# Designing a minibinder against Burkholderia chorismate mutase

The target was a Burkholderia chorismate mutase, an enzyme that converts chorismate to prephenate. Its largely helical binding site mixed hydrophobic and charged side chains.

Target sequence: MSLNNLRQRIDALDDEIIERLGARLDLVREVAVLKQQSATPVMQPGRVDEVKARCRARGAPLELRGEFVDALYDLIIGEACRIEYEAMSGNE

Starting minibinder, 63 residues: SERERKRRMHLQPARDFAAFARSSGFPVPREANMNNARREFRFSLRAGGEPDLTDEEIDRILA

The two are predicted to dock like this:
């Protein structure tokens, strides 16, 4: 198997990762609408902890290091919160 | 006042991001989320008609 073949397969997986992150943000925008209607805070530390713990546990059998998953989701959650605040600001 | 309401509208997100950044044990996401905090804080300053501050001054206020 050539290096070029492996690179093409990695590129395809990276495309899937990006598409999944986009889909996640679309749901985050829907969540923002519901939070605004119910006056629920954007930043919910208990929910943040739940998401990170779930993803860490899901990644463990895939040999994803827990600290990698935690750092990744701190970025993902931060961007999600940024999007929620933006969406709520635009609805004023 | 309307100015004060708009200032507060951005101040709480700034504090939320600063707290989230402090909870991270990893430098890259910590800095990324501190940048989110600084951006929201600057929105608060602008809404209140206040002059800009340095990152260091903002970090100290949000500490």

Every structure and binding outcome here was computed rather than measured.

Initially, the binder's first helix laid Pro13, Asp16, Phe17 and Phe20 against a surface including target Met43, Ile77 and Tyr85. A loop and the second helix added contacts around target Ala71, Asp74 and Arg82.

1. Met9Arg/Arg39Glu was classified as strongly reducing predicted affinity. Binder Met9 had made no steady contact, while Arg39 lay against the like-charged target Arg82. Charge reversal could in principle relieve that repulsion, but the variant had no reliable pose, and neither mutation could be blamed individually.

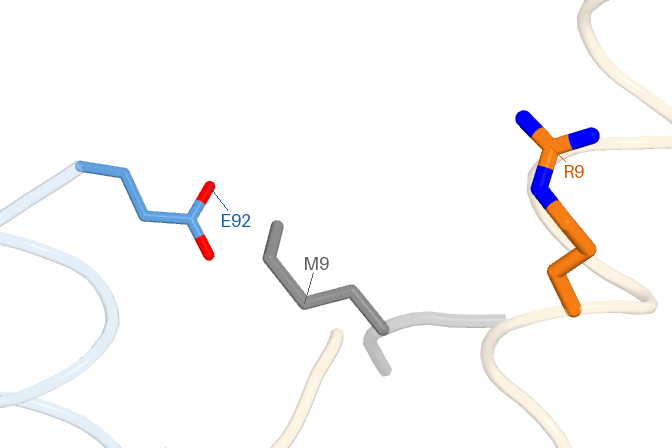
Met9Arg overlaid on the earlier pose near target Glu92, with the old side chain gray, the new orange and target residues blue. Only one of the repeated predictions is pictured each time, with dashes for its possible hydrogen bonds; the description keeps to bonds found in a majority of the models.

2. What Phe26Asn/Ala32Phe/Asn36Tyr did to predicted binding was strengthen it greatly. In the binder's second helix, Phe32 packed against target Leu75 and Tyr36 against Gly78 and Arg82, surfaces their predecessors only grazed. Tyr36 also hydrogen-bonded to target Glu79. Loop residue 26 kept target Ala71 but left Glu67 and Asp70. The rings plausibly filled spare space, though no mutation was isolated. This became the working design.

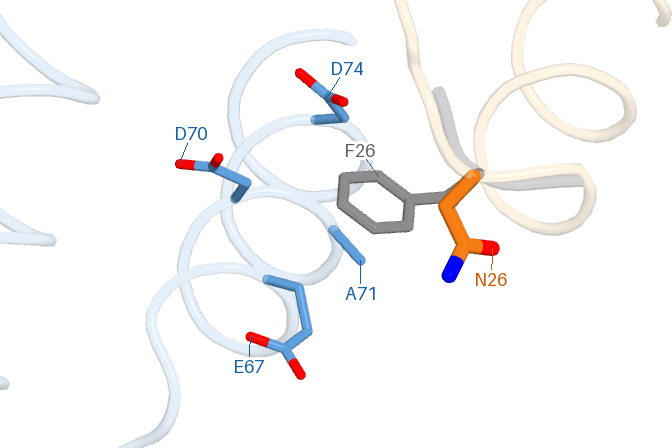
Phe26Asn with target Glu67, Asp70, Ala71 and Asp74.

3. The Pro13Tyr/Asp16Val/Pro29Trp variant looked like a far worse predicted binder than the working design. Binder Pro13 and Asp16 had contacted target Tyr85, and Pro29 had rested against Ala71, Asp74 and Leu75. No convincing complex emerged, perhaps because of added bulk or the loss of Asp16's hydrogen bond.

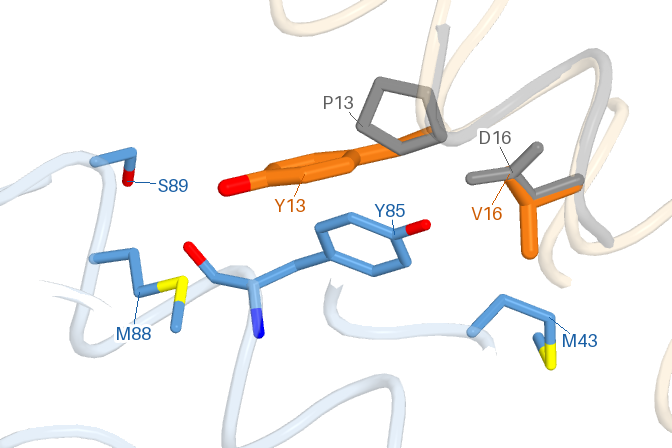
Pro13Tyr/Asp16Val overlaid on the earlier pose, with target Met43, Tyr85, Met88 and Ser89.

4. Asp16Leu/Phe17Tyr/Arg39Ile was predicted to be strongly affinity-reducing. Binder Phe17 had nestled among target Gly78, Cys81, Arg82 and Tyr85, where an extra hydroxyl might fit poorly. Without a dependable pose, its effect could not be separated from removing the charges at binder positions 16 and 39.

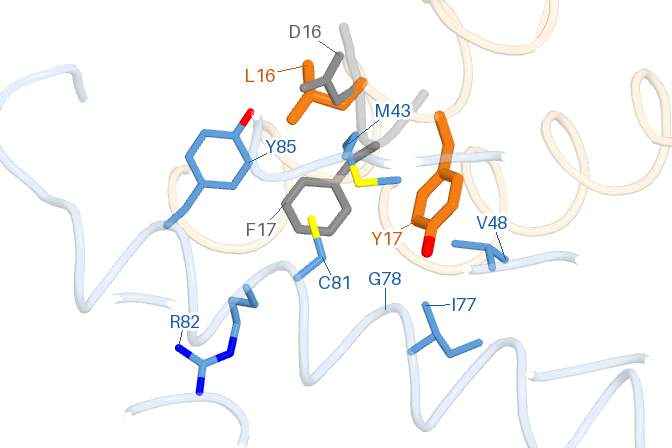
Asp16Leu/Phe17Tyr with target residues including Met43, Cys81, Arg82 and Tyr85.

5. What Ser24Asn did to modelled binding was weaken it sharply. Serine in the binder's loop had hydrogen-bonded to target Asp74, whereas asparagine merely rested against it. The short hydroxyl side chain seemed better placed for that carboxylate.

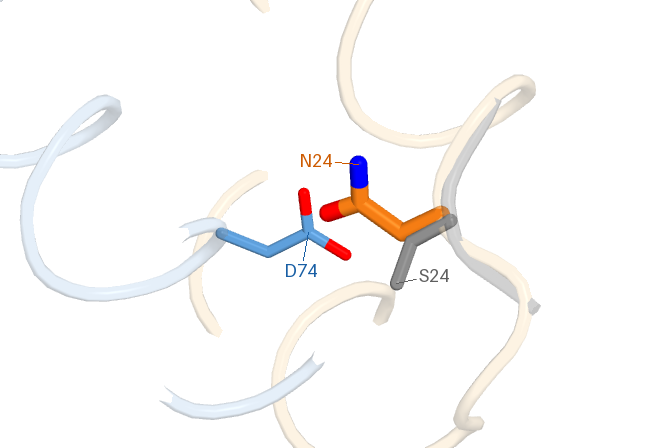
Ser24Asn with target Asp74.

6. The Met9Ile variant looked like a worse predicted binder than the working design. Methionine in the first helix had grazed target Ser89, and isoleucine only brushed Ser89 and Glu92. These faint contacts did not explain the decline.

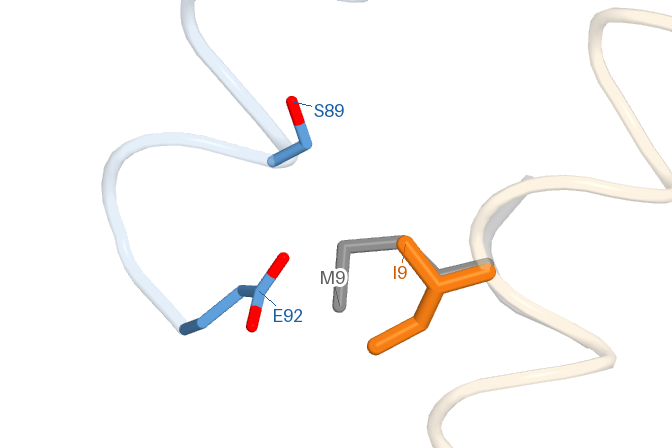
Met9Ile with target Ser89 and Glu92.

7. Pro29Tyr was classified as greatly lowering computed affinity. The compact proline in the binder's second helix had fitted against target Ala71, Asp74 and Leu75. With tyrosine the binder could not be placed confidently, suggesting too little room for a large ring.

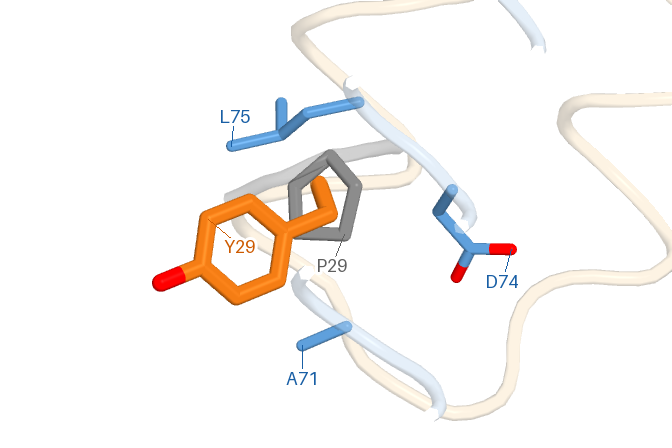
Pro29Tyr with target Ala71, Asp74 and Leu75.

8. What Asp16Leu alone did to predicted binding was weaken it severely. Aspartate had touched target Met43 and hydrogen-bonded to Tyr85. Leucine cannot make that bond, which may be why no reliable pose appeared. This mutation could have sufficed to undermine variant 4.

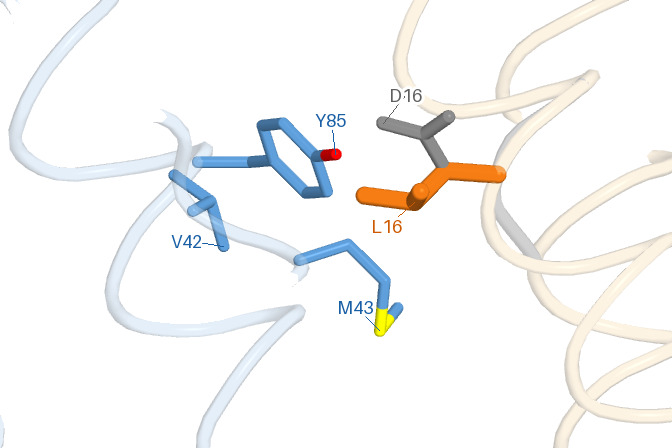
Asp16Leu overlaid on the earlier pose, with target Val42, Met43 and Tyr85.

9. The Phe17Trp/Phe32Ile/Tyr36Phe variant looked far weaker than the working design in the prediction. It enlarged the ring beside target Cys81, removed the ring on Leu75 and deleted the hydroxyl bonded to Glu79. Any of these might explain why no credible complex formed.

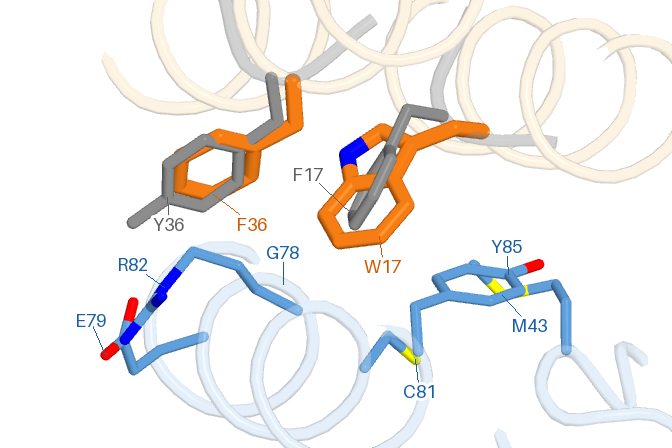
Phe17Trp/Tyr36Phe with target residues including Glu79, Cys81, Arg82 and Tyr85.

10. Pro13Arg/Phe20His/Phe32Ile was predicted to be affinity-reducing. Binder Arg13 gained a hydrogen bond to target Ser89, His20 gained one to the Asp74 backbone, and Ile32 still touched Leu75. However, position 20 lost target Val48 and Gly78, and binder Asp16 and Phe17 also lost packing. The new bonds apparently did not compensate.

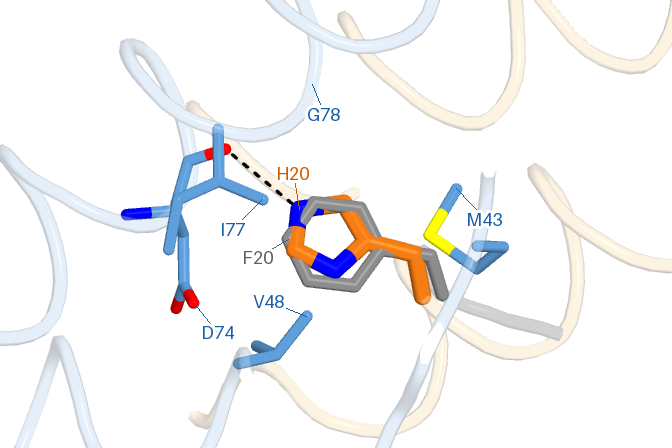
Phe20His with target Met43, Val48, Asp74, Ile77 and Gly78.

11. What Met9Phe/Phe43Leu did to computed binding was strengthen it. Binder Phe9 lay against target Ser89 and Glu92, where methionine had hardly reached, although Asp16 stopped packing against target Tyr85. Binder position 43 made no steady contact before or after. The contacts pointed to the new ring, but an indirect effect of Leu43 remained possible. Both mutations were carried forward.

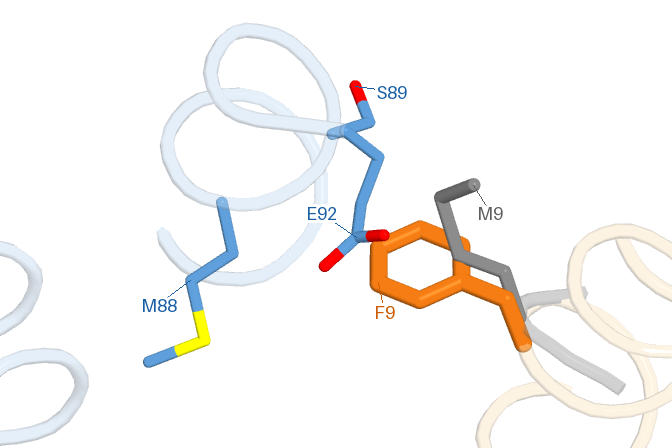
Met9Phe with target Met88, Ser89 and Glu92.

12. The Pro13Leu/Phe32Trp variant looked like a much poorer predicted binder than the working design. The new residues kept their respective target partners, Tyr85 and Leu75, while binder Phe17 lost target Gly78. Extra bulk may have shifted the helices, but the contacts hardly explained so large a drop.

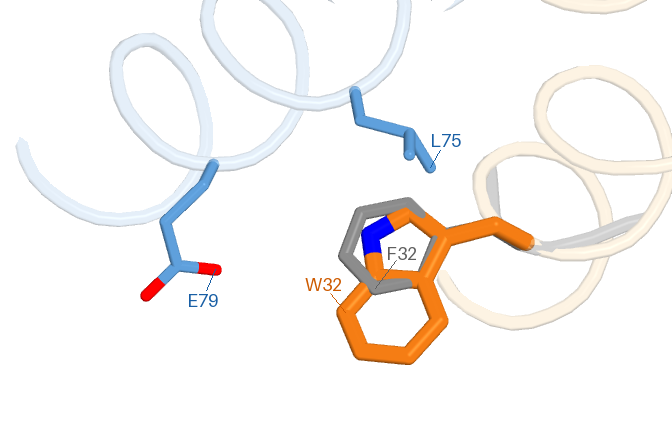
Phe32Trp with target Leu75 and Glu79.

13. Phe20Tyr was classified as reducing modelled affinity. The ring kept target Met43, Val48 and Ile77 and added a hydrogen bond to Asp74, but lost Gly78. Taking a hydroxyl out of water into this largely nonpolar patch may have cost more than the bond returned.

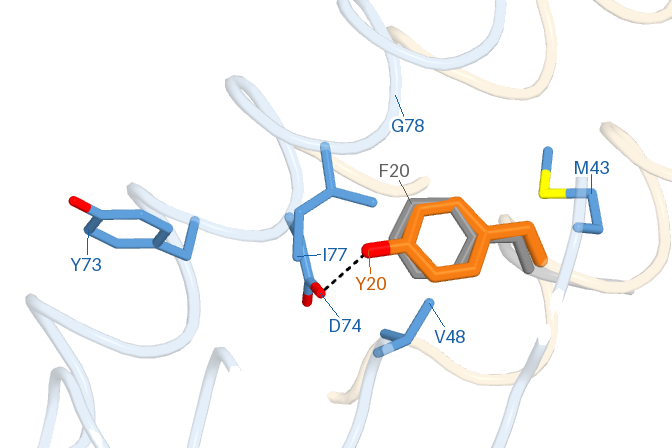
Phe20Tyr with target Met43, Val48, Tyr73, Asp74, Ile77 and Gly78.

14. What Phe32Leu did to predicted binding was weaken it. Both side chains touched target Leu75, so no lost partner explained the result. Phenylalanine's broad, flat face may have covered that residue better.

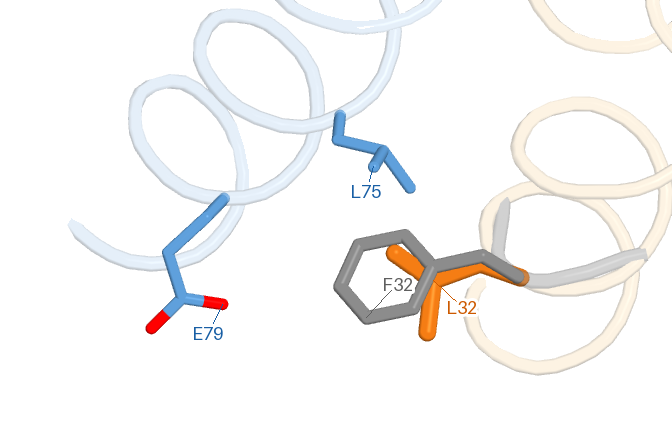
Phe32Leu with target Leu75 and Glu79.

15. Ser24Asn, retried on the updated working design, looked like a worse predicted binder. This time asparagine kept the hydrogen bond to target Asp74, but binder Phe20 lost target Val48. Together with variant 5, this suggested that serine's small size mattered as well as its bonding.

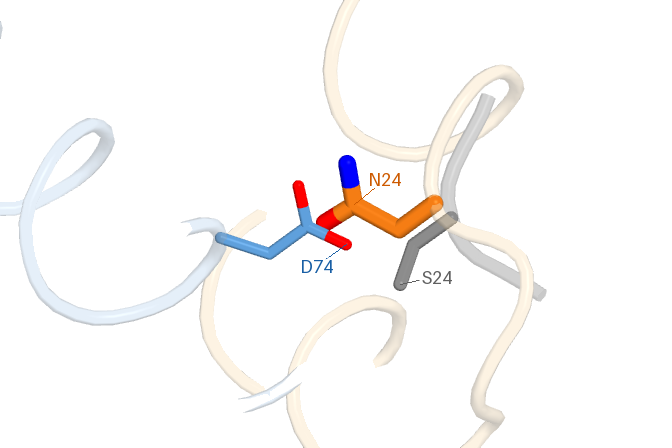
Ser24Asn with target Asp74.

16. Ser24Arg was predicted to be strongly affinity-reducing. Arginine could in principle replace serine's hydrogen bond to target Asp74 with a salt bridge, yet no trustworthy pose emerged. The loop probably lacked room for so long a side chain.

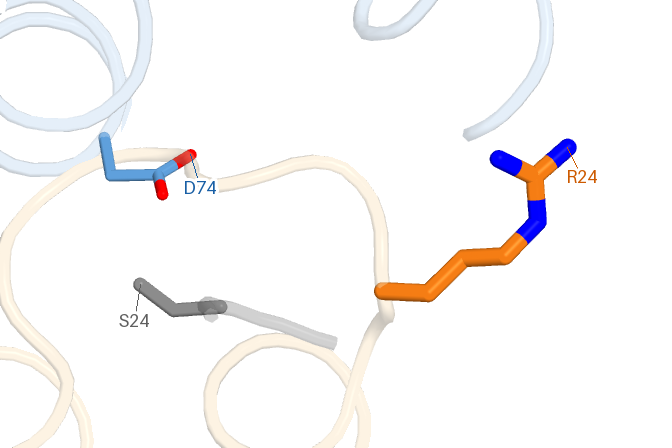
Ser24Arg overlaid on the earlier pose, with target Asp74.

17. What Glu40Ala did to modelled binding was strengthen it. Glutamate in the second helix had made no steady contact, whereas alanine packed against target Tyr85. Binder His10 gained packing and a hydrogen bond with Tyr85, and Arg39 formed a salt bridge with target Glu86. Meanwhile, binder Asp16 lost its Tyr85 bond, and Phe17 and Phe20 left target Gly78. Removing bulk and negative charge apparently let the interface resettle. The mutation was kept.

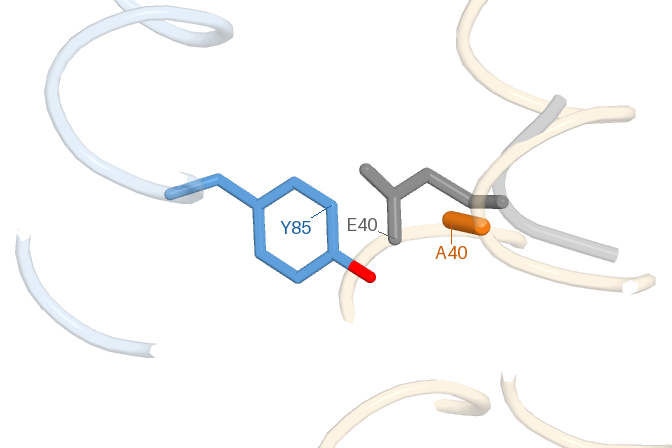
Glu40Ala with target Tyr85.

18. The Phe17Val/Phe20Met variant looked like a far worse predicted binder than the working design. Val17 kept only target Tyr85, losing Met43, Cys81 and Arg82. Met20 touched target Met43 and Gly78 but lost Val48, Asp74 and Ile77. Binder His10 also left Tyr85, though Asp16 regained its bond there. The smaller side chains probably underfilled the central interface.

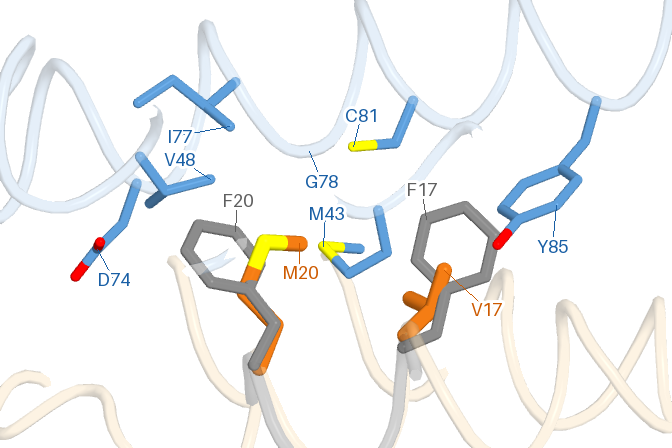
Phe17Val/Phe20Met with target residues including Met43, Val48, Ile77, Cys81 and Tyr85.

19. His10Tyr/Ser24Asn was classified as sharply reducing computed affinity. It altered the binder's hydrogen-bond partners for target Tyr85 and Asp74, and left the pose uncertain. Because Ser24Asn had already fared poorly alone, the effect of His10Tyr remained unknown.

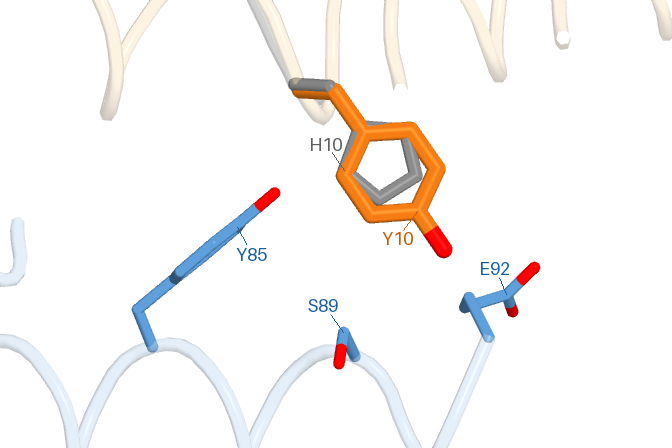
His10Tyr overlaid on the earlier pose, with target Tyr85, Ser89 and Glu92.

The best design was variant 17, carrying Met9Phe/Phe26Asn/Ala32Phe/Asn36Tyr/Glu40Ala/Phe43Leu. It had a confidently modelled interface and was predicted to bind far better than the start.

Final sequence: SERERKRRFHLQPARDFAAFARSSGNPVPREFNMNYARRAFRLSLRAGGEPDLTDEEIDRILA

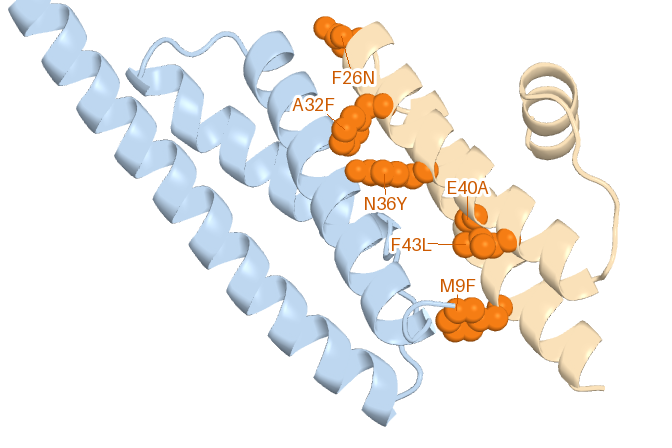
The final complex, with the target pale blue, the binder pale orange and side chains that differ from the start as orange spheres.

The predictions favored a core of binder phenylalanines: Phe17 against target Met43, Cys81, Arg82 and Tyr85, and Phe20 against Met43, Val48, Asp74 and Ile77. Around it they favored further aromatics, with Phe9 on target Met88 and Ser89, Phe32 on Leu75, and Tyr36 lying on Gly78 and Arg82 while bonding to Glu79, although each arrived alongside other mutations.

Small binder residues were preferred at close approaches: Ser24 bonding to target Asp74, Pro29 beside Ala71 and Leu75, and Ala40 against Tyr85. Polar support came from binder His10 with target Tyr85, Asn33 with the Asp74 backbone, and Arg39 with Glu86. The predictions argued against enlarging binder positions 24 or 29, putting leucine at 16 or 32, or trading Phe20's nonpolar packing for an extra hydrogen bond.